# Side-chain swaps in a nanobody against a bacterial plasmid maintenance system killer protein

Target, the plasmid maintenance system killer protein: MEVHFRSKSLRRCYEDSADGARAWGPVVGRKYILRVNVLYAVKQFSELYSIRALRLHELKGERKGQYAITVHDRWRLLLTRVTDDTVRVEEVTQHYGD

Starting nanobody: EVQLVESGGGVVQPGGSLRLSCAASGFTSRFFYMHWVRQAPGKGPEWVSSIFGYSRVTLYADSVKGRFTISRDNSKNTLYLQMNSLRPEDTALYYCARTTVIILDIEDLIPSIDYSSQGTLVTVSS

The two are predicted to dock like this:
């Protein structure tokens, strides 16, 4: 699937594990890279639902139209479904409406 | 026929360096997630490092970060592990591996390996 990043910082955290480790710690930074690898590997956004461990779900309220997948513990990767074959990485956060 | 053939192991003093090579055949390694794994005598396999296909993103185990460097030469379809500042605890059988499945956590990596090399012994003697 085509992957876009909301910011240059999010792209750097994927491209260099040191940046993610500095931003979120080494465990979350490593898992972020693995999650983005999954986004590249699937053909369509809807396939993410079949990867049950991700717990893909649409957010409500102010974040309506965004989706969340599990990264580590309470950490989530927030996504926008741009098209069925294009996704944007929006944010890595612990505070997404839990 | 998919094959992975490693070389470069040997005996080295603490603080020394070695470079491992892994030649891939039967597939184009830049399109796969490629890994180095090690197994010390009497222990289970331990993930060492990974390189992701298209993006060349690299990951390292905490025990080797800053000392080891994974790389790939696409023209030779070959994976490398440069090992510097070697320690006695780095003594192990080192092998390269490929995964064709989605990896969510490093703990899932070893069960997801579909092809691996036989391994090359690295001995760091004090």
């Amino acid at each position: 699937m085509e992957v876009h990043f909301r910011s240059k910082s999010l792209r750097r955290c994927y491209e260099d594990s040191a940046d993610g480790a500095r931003a979120w710690g080494p465990v979350v930074g490593r898992k972020y890279i693995l999650r983005v690898n999954v986004l590249y590997a699937v053909k369509q956004f809807s396939e993410l639902y079949s990867i049950r461990a991700l717990r893909l779900h649409e957010l409500k309220g102010e974040r309506k139209g965004q989706y969340a997948i599990t990264v580590h513990d309470r950490w989530r990767l927030l996504l926008t479904r741009v098209t069925d074959d294009t996704v944007r990485v929006e944010e890595v956060t612990q505070h997404y409406g839990d | 026929e998919v094959q992975l053939v490693e070389s470069g192991g040997g005996v080295v003093q603490p603080g020394g360096s070695l470079r491992l090579s892994c030649a891939a055949s039967g597939f184009t390694s830049r399109f796969f997630y490629m890994h180095w794994v090690r197994q010390a005598p009497g222990k289970g396999p331990e993930w060492v490092s990974s390189i992701f296909g298209y993006s060349r993103v690299t990951l390292y185990a905490d025990s080797v970060k800053g000392r080891f460097t994974i790389s790939r030469d696409n023209s030779k379809n070959t994976l490398y592990l440069q090992m510097n500042s070697l320690r006695p605890e780095d003594t192990a059988l080192y092998y390269c591996a490929r995964t064709t499945v989605i990896i969510l956590d490093i703990e899932d990596l070893i069960p997801s390996i579909d092809y691996s090399s036989q391994g090359t012994l690295v001995t760091v003697s004090s």

Residues are numbered sequentially along each chain, without an antibody numbering scheme. All structures and changes in binding described here came from computation, and none was measured.

The site was mostly helical, mixing the target's basic Arg30, Lys31 and Arg35 with Tyr14, Asn37 and the nonpolar Ile33, Leu34 and Val38. The starting binder met it with two stretches: residues 52 to 65, in and after the second binding loop, and residues 102 to 106 in the third. Each mutant was built on the running best and compared with it.

## Aspartate 105 to arginine

This mutant was predicted to lose a great deal of affinity. Binder Asp105 had formed salt bridges with target Lys31 and Arg35, whereas the arginine version could not be placed reliably on the target. Reversing the charge probably turned attraction into repulsion.

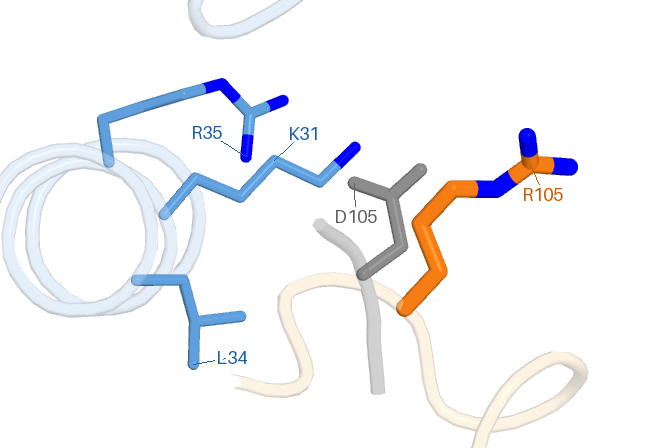
Aspartate 105 (gray) to arginine (orange), laid onto the earlier pose, with target Lys31, Leu34 and Arg35 in blue. These views use one predicted model apiece and draw its polar contacts as dashes; the discussion ignores those that don't recur across predictions.

## Aspartate 105 to proline

The expectation for proline was much weaker binding. No convincing complex emerged. Proline adds no positive charge, so losing the two salt bridges may have been enough, although its rigid ring could also have distorted the loop.

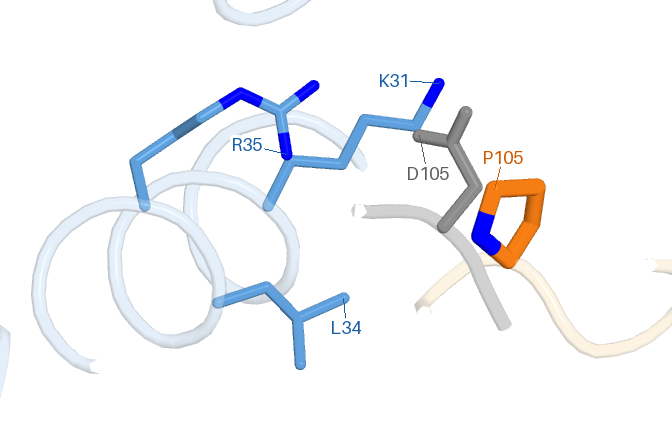
Aspartate 105 to proline, laid onto the earlier pose, with target Lys31, Leu34 and Arg35.

## Leucine 104 to lysine

The binder's modelled hold on the target was far weaker. Leu104 had rested against target Arg35 and made a backbone hydrogen bond to it, but with lysine the binding geometry was uncertain. A positive charge was probably unwelcome beside that arginine.

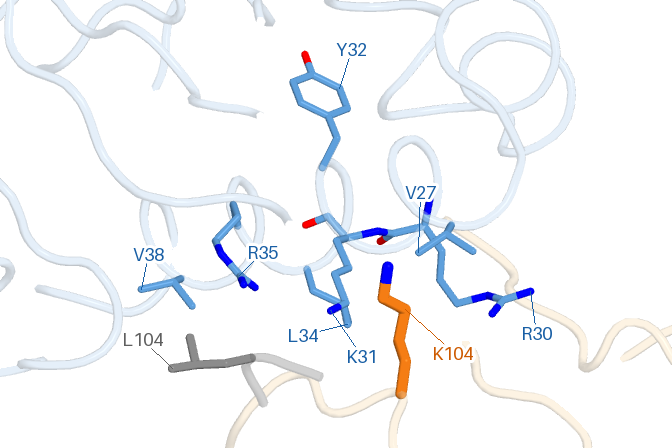
Leucine 104 to lysine, laid onto the earlier pose, with target residues including Arg30, Lys31 and Arg35.

## Valine 57 to asparagine

The model suggested that this swap hindered recognition. Valine had touched target Tyr14 and Ile33. Asparagine stayed against Tyr14 and hydrogen-bonded to its backbone, but left Ile33, and the salt bridge from binder Asp62 to target Arg30 disappeared. The new bond apparently did not repay those losses.

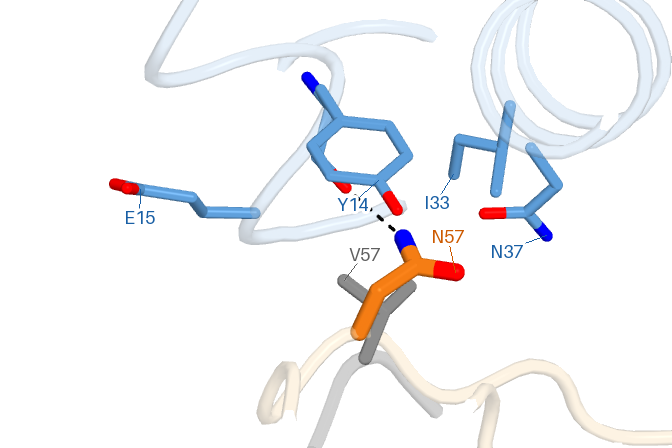
Valine 57 to asparagine, with target Tyr14, Glu15, Ile33 and Asn37.

## Tyrosine 33 to arginine

Incorporating arginine sharply reduced predicted affinity. Binder Tyr33 had only grazed target Asn37, yet the mutant had no dependable docked arrangement. So slight a contact does not explain the loss, though extra positive charge may have suited this basic site poorly.

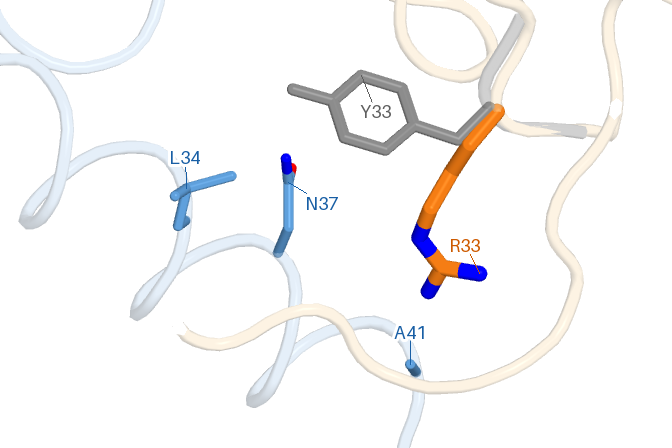
Tyrosine 33 to arginine, with target Leu34, Asn37 and Ala41.

## Leucine 59 to tryptophan

The tryptophan mutant was expected to lose much of its affinity. Leucine had lain against target Arg30 and Ile33, while tryptophan met Leu34 instead. Binder Tyr54 reached target Tyr40, but the bridge from binder Asp62 to target Arg30 broke. The bulky ring may have shifted the interface.

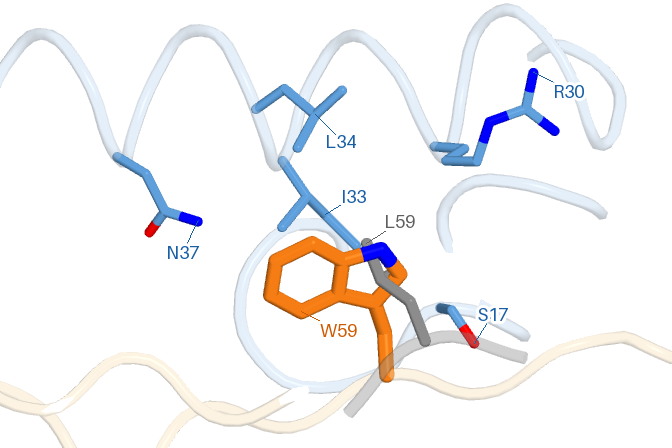
Leucine 59 to tryptophan, with target residues including Arg30, Ile33 and Leu34.

## Leucine 59 to aspartate

The prediction was that aspartate weakened binding. It traded leucine's packing for a salt bridge to target Arg30, while binder Tyr54 and Leu104 gained contacts with target Tyr40 and Leu54, respectively. Together with tryptophan, this suggested that a medium-sized nonpolar side chain mattered more here than a matching charge.

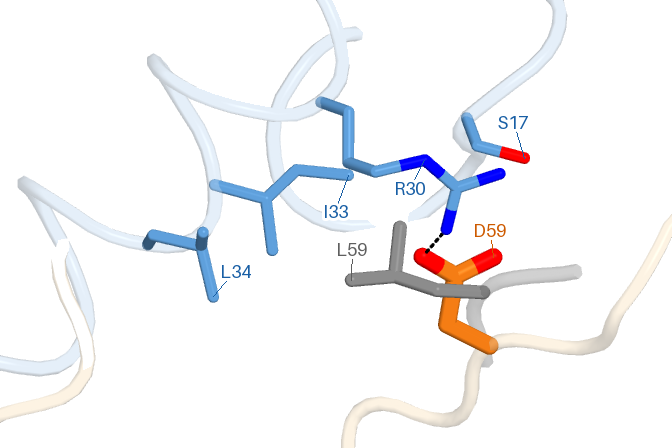
Leucine 59 to aspartate, with target Ser17, Arg30, Ile33 and Leu34.

## Leucine 104 to tyrosine

With tyrosine, the computed hold on the target was weaker. It preserved leucine's packing and backbone hydrogen bond with target Arg35, and also reached Ile51 and Leu54. The contacts alone do not account for the decline, but accommodating the larger ring may have carried a cost.

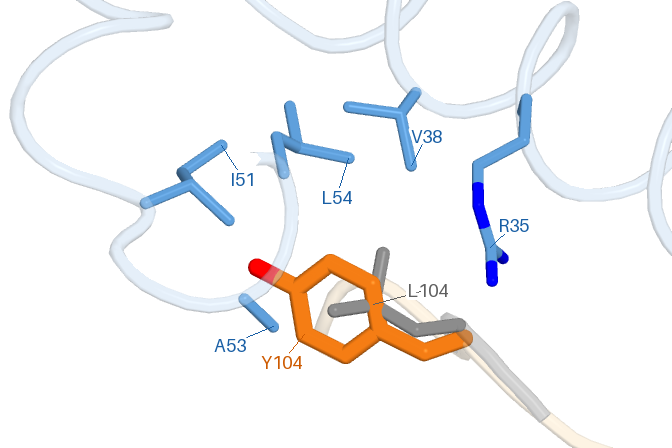
Leucine 104 to tyrosine, with target residues including Arg35, Ile51 and Leu54.

## Valine 57 to leucine

Modelling indicated that leucine impaired recognition. It kept valine's contact with target Ile33 but lost Tyr14. Binder Leu59 also left target Ile33 and binder Asp62 lost its salt bridge, although Leu104 reached target Ala53 and Leu54. Being nonpolar seemed insufficient without valine's compact shape.

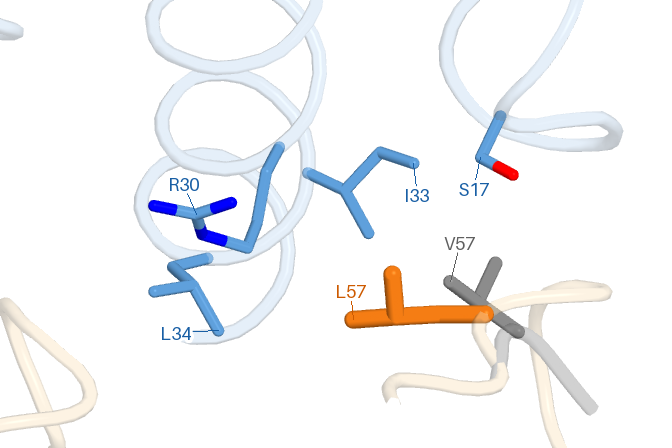
Valine 57 to leucine, the old binder laid onto the new pose, with target Ser17, Arg30, Ile33 and Leu34.

## Isoleucine 106 to glutamate

Introducing glutamate lowered the expected affinity. Isoleucine had contacted target Arg30 and Leu34. Glutamate stayed against Arg30 and formed a salt bridge with it, but gave up Leu34, and binder Leu59 lost touch with Arg30. Gains at binder Tyr33 and Leu104 did not compensate, suggesting that the nonpolar packing was worth more than the added charge pair.

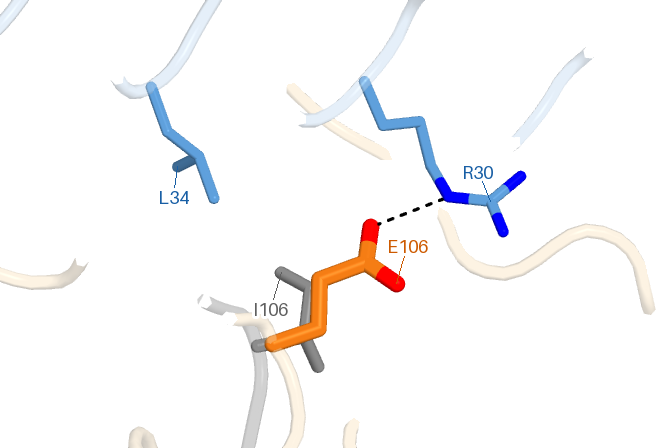
Isoleucine 106 to glutamate, with target Arg30 and Leu34.

## Leucine 104 to tryptophan

This mutant was predicted to suffer a large loss of affinity. Leucine had sat against target Arg35, but tryptophan gave no trustworthy placement. Considered alongside lysine and tyrosine, it pointed to a position suited to an uncharged side chain of moderate size.

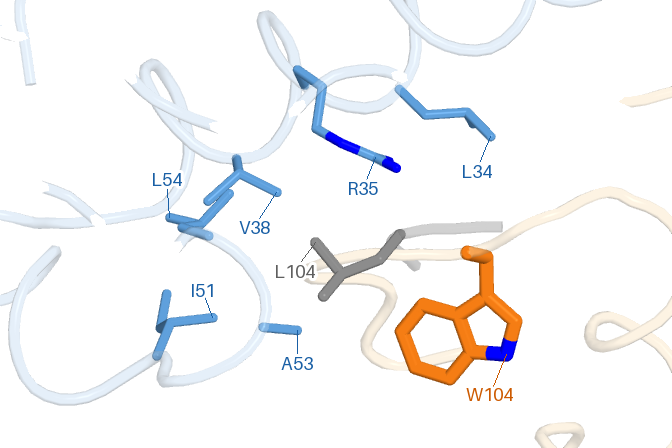
Leucine 104 to tryptophan, with target residues including Arg35, Val38 and Leu54.

## Leucine 109 to isoleucine

The forecast for this swap was much stronger binding, and the mutant replaced the starting design as the running best. Neither side chain touched the target consistently. Elsewhere, binder Tyr33 gained a hydrogen bond to target Asn37, and binder Phe52 and Tyr54 settled against target Tyr40. Binder Val57 and Leu59 lost their contacts with target Ile33 and Arg30, respectively.

The effect was presumably indirect. Isoleucine branches closer to the backbone than leucine does, which may have altered the third loop's shape and the way the nanobody sat.

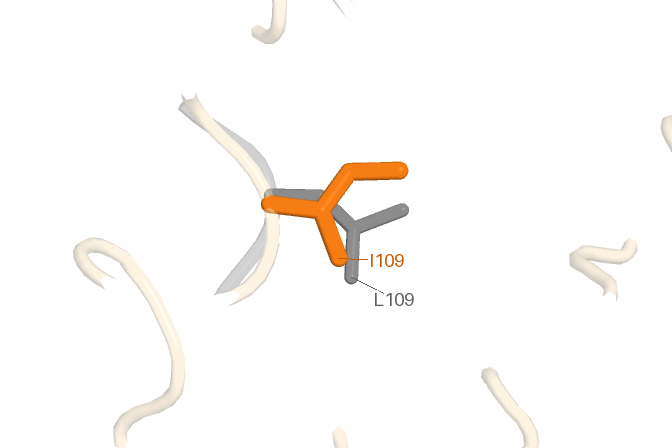
Leucine 109 to isoleucine, with no target residue near enough to draw.

## Serine 55 to threonine

The binder's predicted hold was stronger, and Thr55 joined Ile109 in the running best. Threonine retained serine's hydrogen bond and packing with target Tyr14 and added contact with Tyr40. Binder Val57 also reached target Glu15 and regained Ile33. The extra methyl group probably supplied packing while the hydroxyl kept its partner.

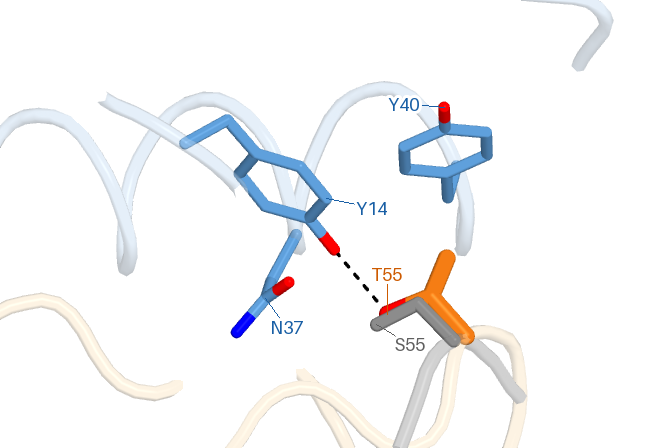
Serine 55 to threonine, with target Tyr14, Asn37 and Tyr40.

## Phenylalanine 32 to tyrosine

The model suggested that recognition was about the same, and the swap was not kept. Neither ring made lasting contact with the target, so the added hydroxyl probably had little to act on.

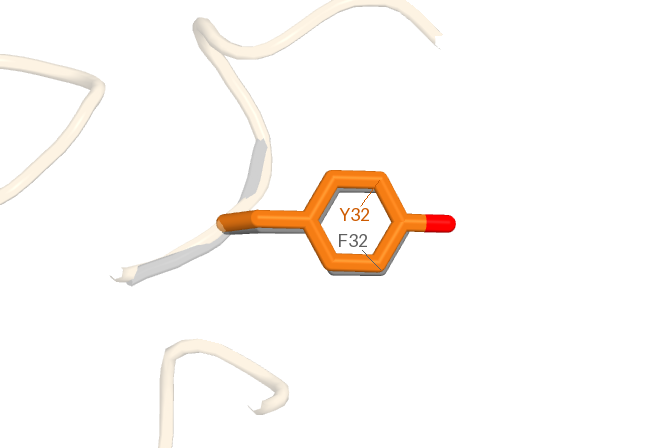
Phenylalanine 32 to tyrosine, with no target residue near enough to draw.

## Valine 57 to methionine

Incorporating methionine reduced computed affinity. It kept valine's contacts with target Tyr14 and Ile33 but lost Glu15, and binder Asp62 no longer bridged to target Arg30. A long, flexible side chain apparently fitted less well than a short, branched one.

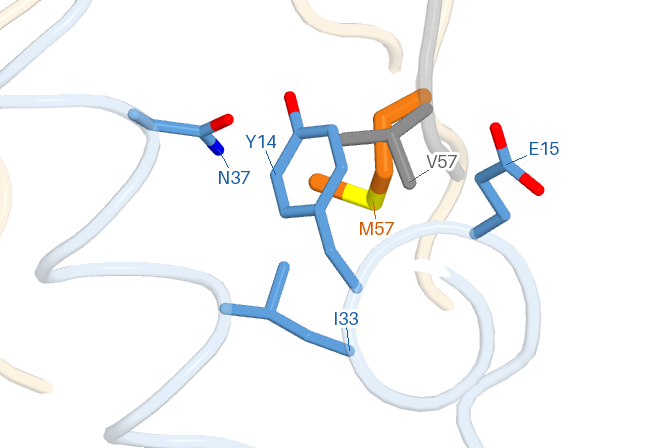
Valine 57 to methionine, with target Tyr14, Glu15, Ile33 and Asn37.

## Threonine 55 to leucine

The leucine mutant was expected to bind far less tightly. It still touched target Tyr14 and Tyr40, but lacked the hydroxyl for the hydrogen bond to Tyr14. Binder Phe52 also left target Tyr40, and binder Val57 left target Glu15 and Ile33. Both the missing bond and the added bulk may have contributed.

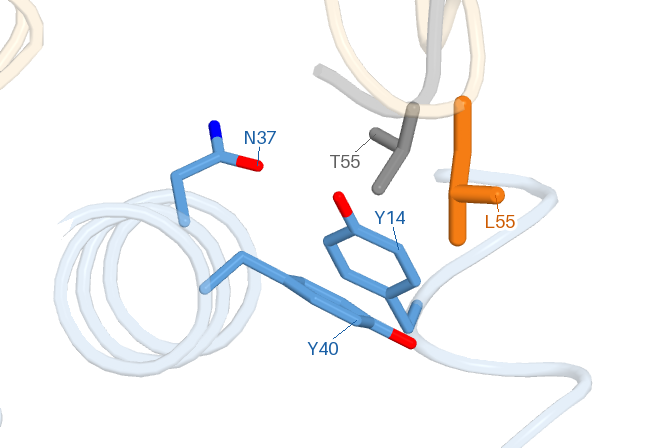
Threonine 55 to leucine, with target Tyr14, Asn37 and Tyr40.

## Phenylalanine 52 to threonine

The expectation here was weaker binding. Phenylalanine had leaned on target Asn37 and Tyr40, whereas threonine only brushed Asn37. Binder Val57 also lost target Glu15 and Ile33. The smaller side chain probably could not span the surface that the ring had covered.

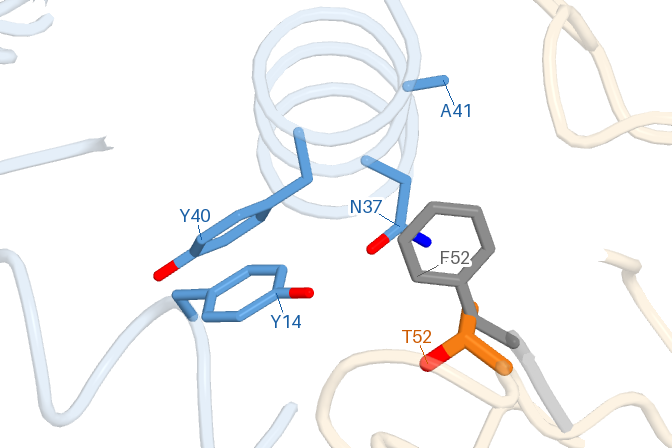
Phenylalanine 52 to threonine, with target Tyr14, Asn37, Tyr40 and Ala41.

## Valine 57 to proline

With proline, the modelled hold on the target was weaker. It kept target Tyr14 and Glu15 but lost Ile33. Binder Arg56 gained contact with target Tyr14 and Tyr40, while binder Thr55 lost its hydrogen bond and packing with the former, and Phe52 left the latter. Proline's constrained backbone may have rearranged the loop.

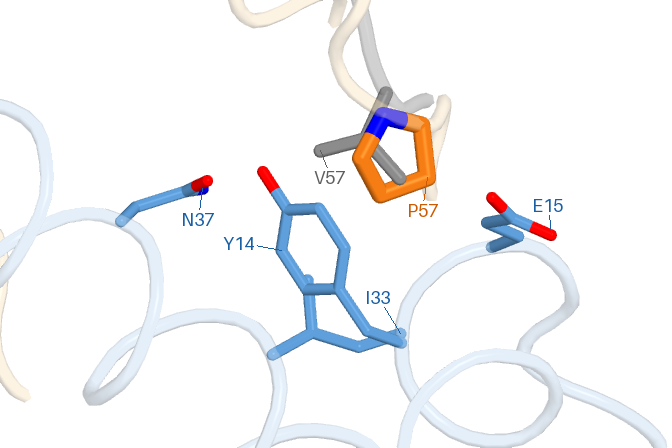
Valine 57 to proline, with target Tyr14, Glu15, Ile33 and Asn37.

## The final design and what the target wants

The best design carried leucine 109 to isoleucine and serine 55 to threonine. It was predicted to bind far better than the start, with a confidently modelled interface.

Final nanobody: EVQLVESGGGVVQPGGSLRLSCAASGFTSRFFYMHWVRQAPGKGPEWVSSIFGYTRVTLYADSVKGRFTISRDNSKNTLYLQMNSLRPEDTALYYCARTTVIILDIEDIIPSIDYSSQGTLVTVSS

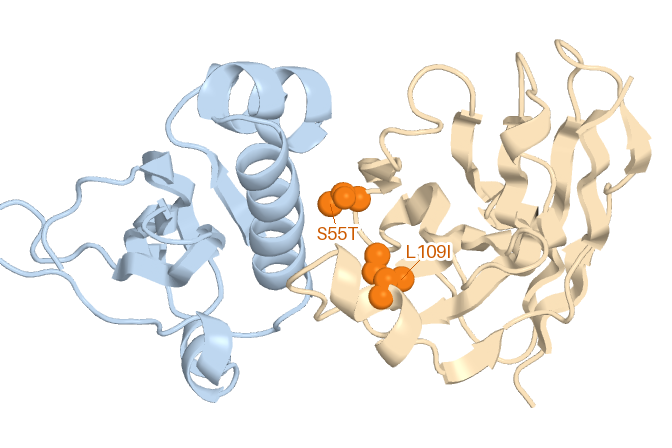
The final complex, with the target pale blue, the binder pale orange and the side chains that differ from the start as orange spheres.

At the target's basic patch, the predictions favored aspartate at binder position 105, which paired with target Lys31 in the final design. Binder Asp62 paired with target Arg30, though it was never swapped itself. Around those charges, the preferred binder residues were medium-sized and nonpolar: Leu59, Leu104 and Ile106.

Near target Tyr14, Ile33, Asn37 and Tyr40, the predictions favored a binder with an aromatic ring at 52, a small hydroxyl-bearing threonine at 55, a compact valine at 57 and tyrosine at 33. They also favored isoleucine at 109, away from direct contact. They disfavored positive charge at 33, 104 or 105, large rings at 59 or 104, leucine at 55, proline at 57 or 105, and trading nonpolar packing for a salt bridge at 59 or 106.